How can a small helical protein grip a surface where greasy side chains lie among charged ones? The target, an EAL domain-containing protein, offers valine, leucines and aromatic rings next to arginines, lysines and an aspartate. A binder has to cover the nonpolar parts without stranding charges away from water.

Target sequence: MAEQNVITLMLDDLAQQQPIRTALSIGLNLTNDLSDLNIQFSHFNASVFLNLPFQQRYDLAVVRLNDLELQQFNPQQKTQLIVKLRDLWAKRIVVCAEVQDEKLMRALGFQQLFDYQLIEQQSVWLFNILDYKQVPDWLNAKYWANPENWNKYRW

Starting binder, a 70-residue minibinder that meets the target with two helices: QEEELEEEEEELMERLELSRDWFEDRLEEIEDDGDDEEEIEFIRDDLMNLLDNFYQEVMEFFRQRRRQRQ

Folding the sequences together gives this model.
């Protein structure tokens, strides 16, 4: 499938940046398709995961919001799921989102990755909290959203 | 080993503190840009409480792992 090929390429790129030994997925099942990447994938149903006590920290979480169960979630439930992964269960998180969820992804501090194109109008979003706190306030994303600031730090 | 558990716990607690700082900065951003009362209340009441619950879950998780090591 073309979507799975894009996800495989993305995972390979992410693993070159930092090793990935363990990963979890919600909204898609990757446990059988990626065994040759030496990643131990666990798959969770979204409603089950939302109520699980913390059991393990994973190197990566992958979430597909175009999942039938996740389409039943209201925005609060989607936010709770994503924040639980972003801040507790995973060191890194990637979300495959549809157009209607792009505002939510921006509100939660995710950045869109344009290097990957998905089928069915989906976009790929990444969060890394260490990049946020490692950048001085004048370099953060809010500061650079103002074009006036682009010329102040060329030199 | 006990040092490895302490390091893992510290790293995760630091992550939660960074996330709390991130939400606090977001609240300050919204207050400066005008009154978006609904978003401020959601961040303050729902998301900050969620982070406090995560903190408790982490403490319980590592307490149980230390007991298993003894």

Every structure here is a model, and every gain, loss or tie in binding is computed, not measured. Each variant is built on the best design so far, called the parent sequence, and compared with it. Residues belong to the binder unless marked as the target's.

## Variant 1: E11N and L47F

E11, in the first helix, forms a salt bridge with target R57. L47, in the second, rests on target T79. Which way do E11N and L47F shift affinity?

Prediction: Upward, and this becomes the parent sequence. N11 only grazes target R57, while F47 reaches target V83 and R86, which F23 now leaves. The larger ring plausibly covers this patch better, though neither replacement is tested alone.

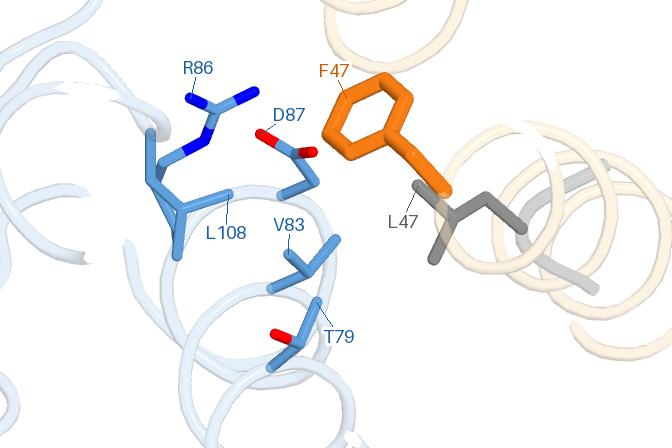
L47F near target T79, V83 and R86, with the old side chain gray, the new one orange and target residues blue. Here and below, any dashes link polar atoms that lie close in one sampled model; the text counts only contacts that most of the models share.

## Variant 2: E17F and F54R

E17 has no lasting target contact, while F54, in the second helix, lies against target V83, K84 and L88. Is the binder worse after E17F and F54R?

Prediction: Yes, far worse, and the parent stays. No reliable bound arrangement emerges, so new contacts cannot be read. A positive charge in a greasy site beside target K84 is a plausible cause.

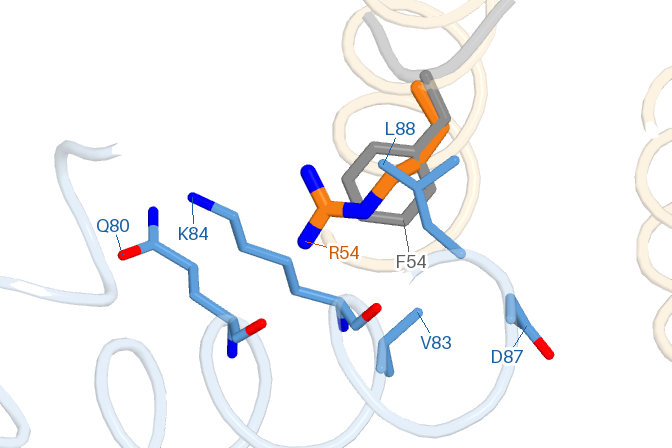
F54R, laid onto the parent's pose, near target V83, K84 and L88.

## Variant 3: D46L and F54Y

D46 touches target Q76, and F54 covers target V83, K84 and L88. Would D46L with F54Y be a step backward?

Prediction: Yes, binding worsens, and both are dropped. L46 meets target T79. Y54 keeps the ring's contacts, adds target D87 and hydrogen-bonds to the backbone of target K84, but S19 loses its bond to target R86. Fitting the hydroxyl may disturb the interface, or L46 may be responsible.

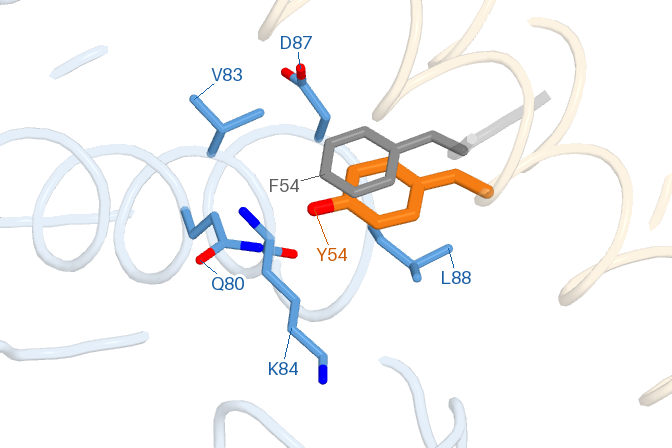
F54Y near target V83, K84, D87 and L88.

## Variant 4: E10R and W22F

E10 makes no persistent contact. W22, in the first helix, spans target R86, L108, G109 and Y132. Where do E10R and W22F move affinity?

Prediction: Downward, so the parent stands. R10 stays clear of the target, and F22 retains only target G109 and Y132. The smaller ring may give up coverage while offering no polar interaction in return.

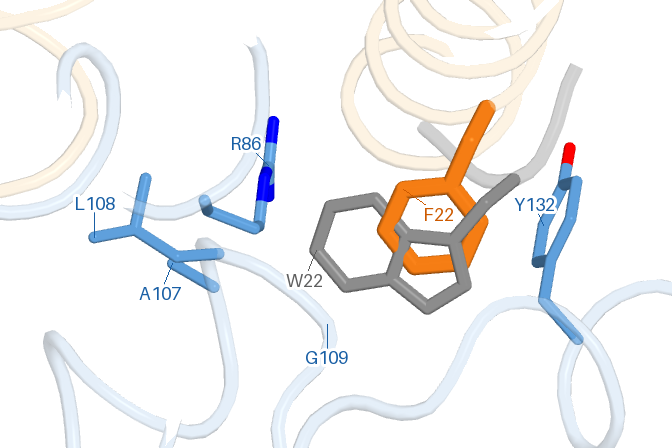
W22F near target R86, L108, G109 and Y132.

## Variant 5: R15D and I30F

R15 touches target I129 and hydrogen-bonds to the backbone of target R86 and K91, with its charge close to target R57. I30 has no regular contact. Do R15D and I30F make a worse binder?

Prediction: No, a better one, and both carry forward. D15 keeps target I129 and forms salt bridges with target R57 and K133, while F30 stays off the interface. Turning repulsion into attraction is the likeliest explanation, although the pair is not separated.

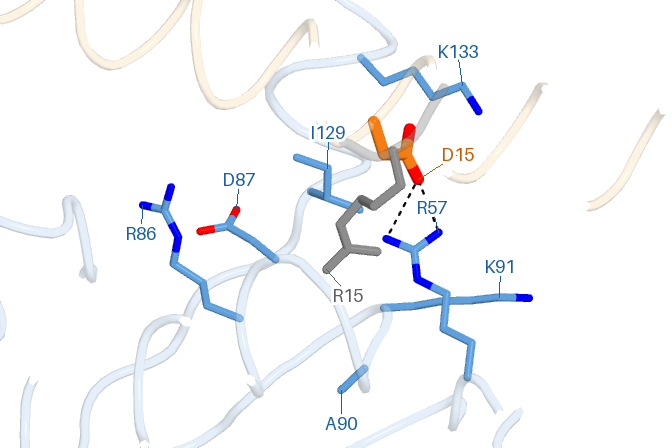
R15D near target R57, I129 and K133.

## Variant 6: F42K and I43W

In the second helix, F42 leans on target K103, L104 and A107, and I43 on target A107 and L108. Would F42K with I43W set the binder back?

Prediction: Yes, severely, and neither is kept. W43 holds the same partners, but K42 loses its hold. Lysine probably suits a nonpolar patch beside target K103 poorly, and the tryptophan's bulk may also matter.

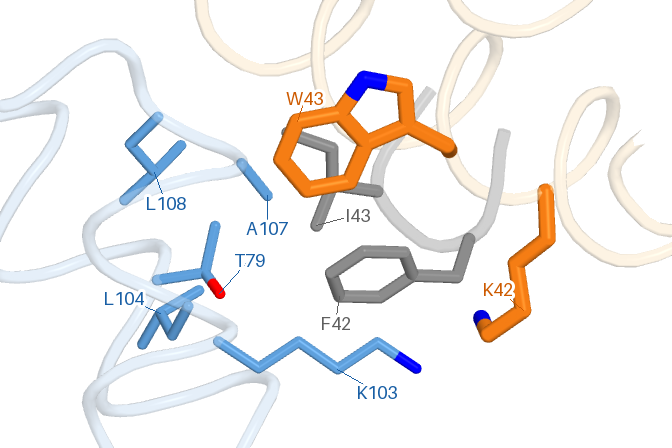
F42K and I43W near target K103, L104, A107 and L108.

## Variant 7: E29M and F54V

E29 brushes target K142, and F54 sits against target V83, K84, D87 and L88. In which direction do E29M and F54V take affinity?

Prediction: Steeply downward, leaving the parent in place. The model finds no trustworthy placement for the binder. Valine is nonpolar but may be too short to fill the ring's space.

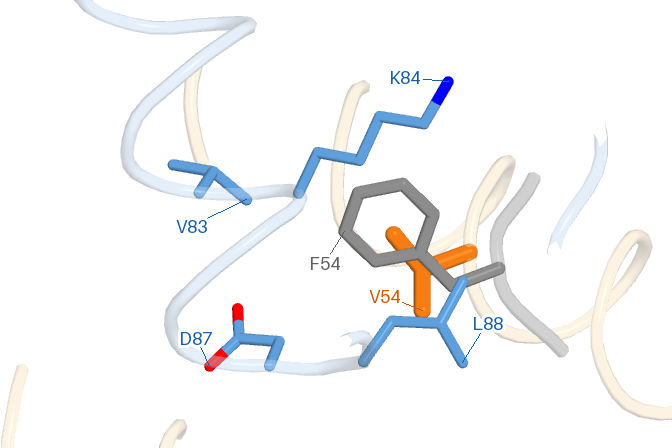
F54V near target V83, K84, D87 and L88.

## Variant 8: N11F and R26L

N11 now has no stable contact, while R26, in the first helix, hydrogen-bonds to the backbone of target R106. Is the binder poorer with N11F and R26L?

Prediction: Yes, it binds worse, and both are discarded. F11 finds no partner, L26 only skims target A107, and F42 and I43 come away from that alanine. Leucine cannot supply arginine's hydrogen bond, which may help seat this end of the binder.

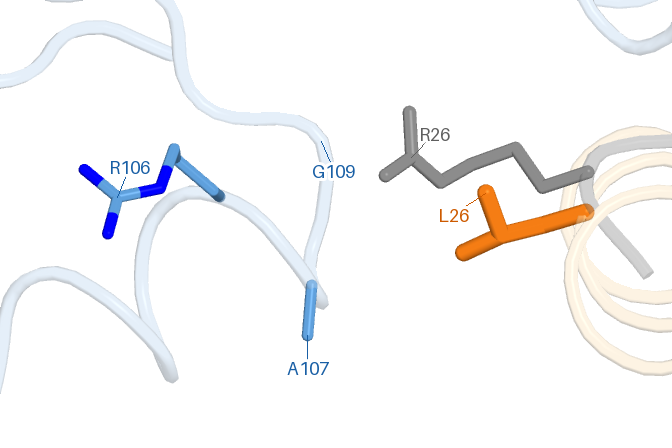
R26L near target R106, A107 and G109.

## Variant 9: E14K and D25E

In the first helix, E14 lightly touches target K133, and D25 hydrogen-bonds to target Y132. Would E14K with D25E be a step backward?

Prediction: No, more like standing still, so the parent remains. Neither new residue keeps a regular contact, which suggests that the original interactions contribute little here.

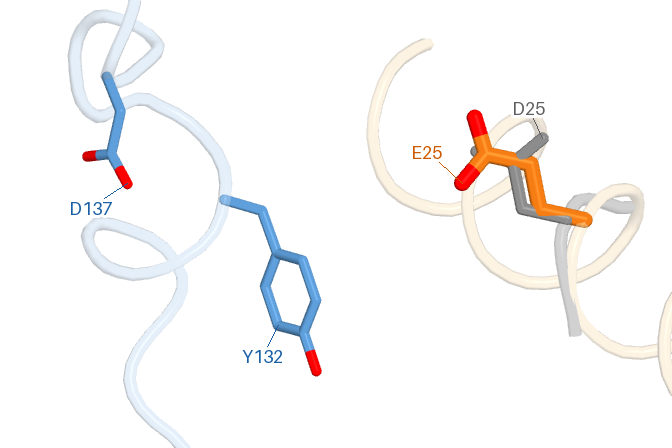
D25E near target Y132 and D137.

## Variant 10: E38V

E38, in the second helix, just reaches target K103. Which way does E38V shift affinity?

Prediction: Downward, and the parent keeps its glutamate. V38 has no lasting contact, and L50 leaves target T79. These changes explain little, though a weak attraction to the lysine may be lost.

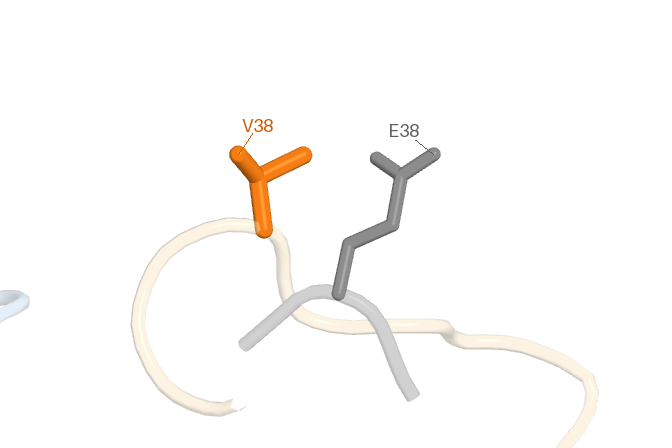
E38V, with no target residue close enough to be drawn.

## Variant 11: E29R

E29 makes only glancing contact with target K142. Does E29R leave a worse binder?

Prediction: No, it binds about the same, and the parent is retained. R29 does not settle against the target. Charge seems to matter little at this fringe, which also points toward F54V as the main problem in variant 7.

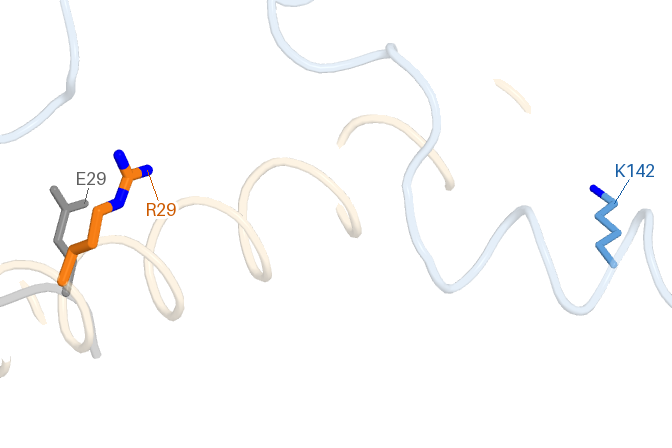
E29R near target K142.

## Variant 12: D15W and F47L

D15 pairs with target R57 and K133 and touches target I129. F47 covers target V83, R86 and L108. Would D15W with F47L cost the binder ground?

Prediction: Yes, a great deal, and both are rejected. The binder shifts position. W15 touches target R57, K91 and I129 but cannot form salt bridges, and L47 reaches only target V83. Lost charge pairing and reduced coverage could each contribute.

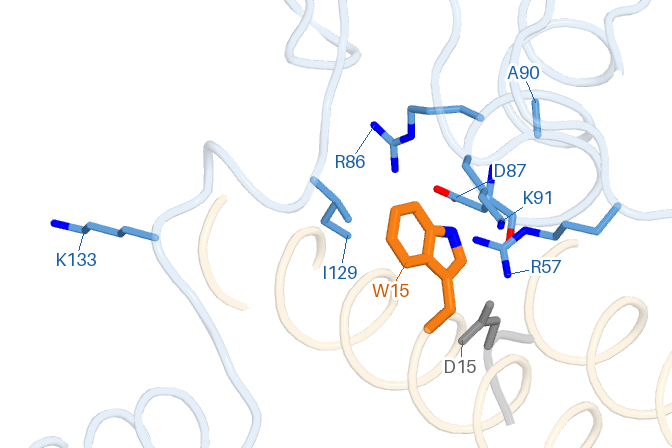
D15W near target R57, K91, I129 and K133.

## Variant 13: W22E

W22 lies across target R86, L108, G109 and Y132, and its backbone hydrogen-bonds to that tyrosine. In which direction does W22E move affinity?

Prediction: Upward, giving a new parent sequence. E22 touches only target Y132, which D21 now also meets. R26 lies against target G109 and close to target R86. The contacts do not readily explain the gain. Perhaps the acid offsets the nearby arginines, something F22 could not do, although no salt bridge appears.

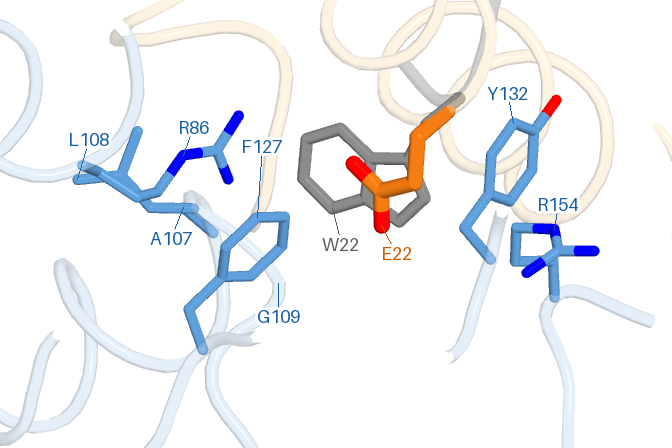
W22E near target R86, L108, G109 and Y132.

## Variant 14: L51N

L51, in the second helix, rests against target D87. Is the binder worse with L51N?

Prediction: Yes, it binds worse, so leucine stays. N51 hardly reaches the aspartate, F47 loses target L108, and D15 loses target I129. Even beside a charged residue, leucine's nonpolar bulk seems to support the surrounding fit.

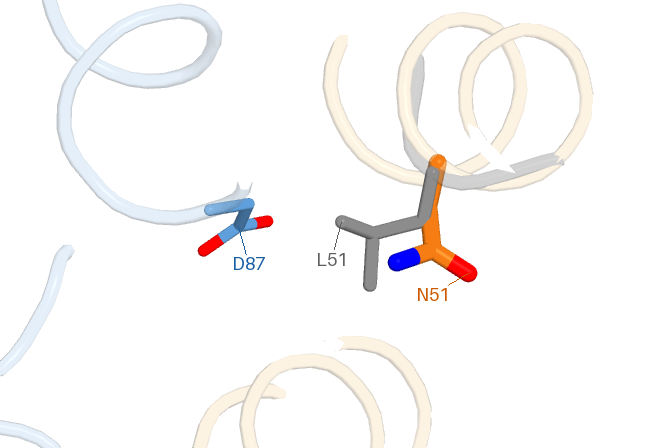
L51N near target D87.

## Variant 15: R26Q and I43M

R26, near target R86, touches target G109 and hydrogen-bonds to the backbone of target A107. I43 contacts target A107 and L108. Would R26Q with I43M be a step backward?

Prediction: Yes, a large one, and the parent stands. The binder moves, with Q26 touching target A107 and G109 but lacking the hydrogen bond, and M43 only grazing target L104 and A107. D21 and D25 both lose target Y132. Weakening neighboring supports together may outweigh any relief of charge repulsion.

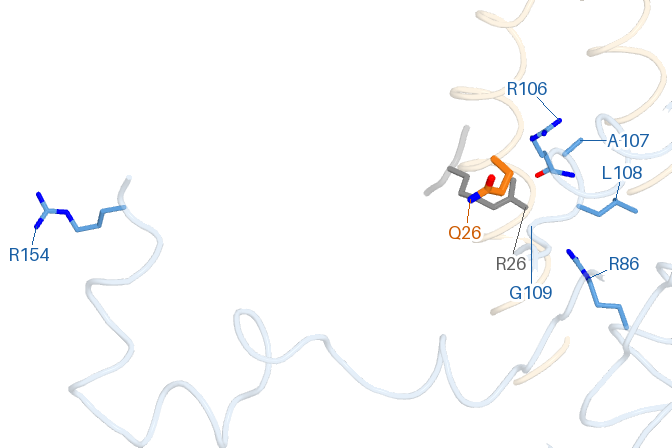
R26Q near target R86, A107 and G109.

## Variant 16: F23M and R26Q

F23, in the first helix, scarcely touches target A107, whose backbone accepts a hydrogen bond from R26. Where do F23M and R26Q take affinity?

Prediction: Downward, and neither carries forward. The binder shifts, M23 brushes target A107 and L108, and Q26 has no lasting partner. A new salt bridge from D36 to target K103 apparently cannot compensate. The loss of R26 is again a suspect, though it is never tested alone.

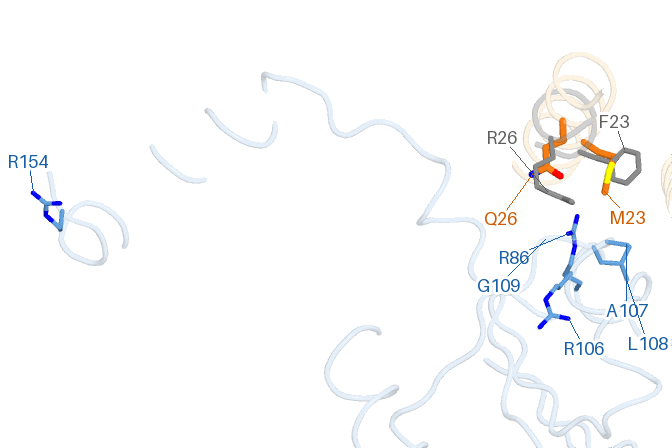
F23M and R26Q near target R86, A107, L108 and G109.

## Variant 17: F54S

F54 fits against target V83, K84, D87 and L88. Does F54S make a worse binder?

Prediction: Yes, far worse, and the parent is kept. S54 hydrogen-bonds to target D87 and still touches target L88, but gives up target V83 and K84. This lone replacement suggests that a hydrogen bond cannot substitute for a broad nonpolar ring here.

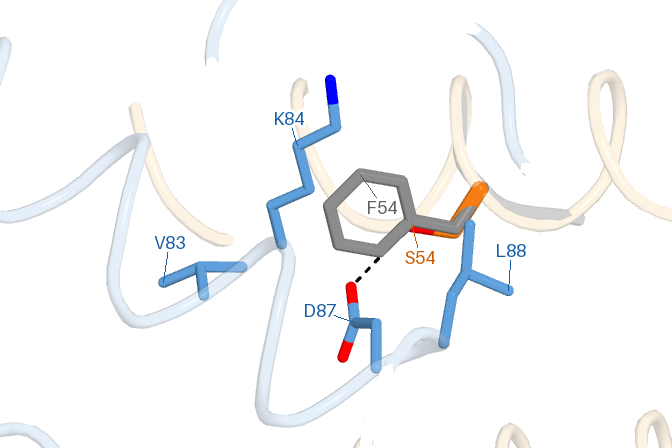
F54S near target V83, K84, D87 and L88.

## The resulting design

Variant 13 is the best overall, carrying E11N, R15D, W22E, I30F and L47F. Its interface is modelled with confidence, and it is predicted to bind far better than the starting design.

Final sequence: QEEELEEEEENLMEDLELSRDEFEDRLEEFEDDGDDEEEIEFIRDDFMNLLDNFYQEVMEFFRQRRRQRQ

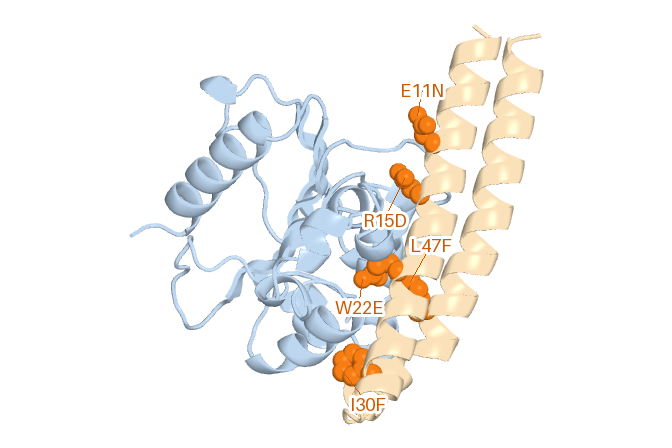
The whole final complex, with the target pale blue, the binder pale orange and side chains that differ from the start as orange spheres.

## What does this target want?

The predictions favor a nonpolar face on the binder's second helix. The clearest case is F54 against target V83, K84, D87 and L88, since every variant with a smaller, charged or hydroxyl-bearing residue there fares worse. L51 is preferred to asparagine beside target D87. Paired replacements also support F47 over target V83, R86 and L108, with F42 and I43 around target A107.

On the first helix, they favor an acid at position 15, between target R57 and K133, and glutamate over tryptophan at 22, beside target Y132. R26 appears worth keeping for its hydrogen bond to the target backbone. Positions 14, 25 and 29 tolerate the polar replacements tried, although the peripheral E38 is preferred to valine.

The models argue against shrinking the nonpolar anchors, placing positive charge at 15, 42 or 54, and assuming that a bulkier side chain or an extra hydrogen bond will improve the fit.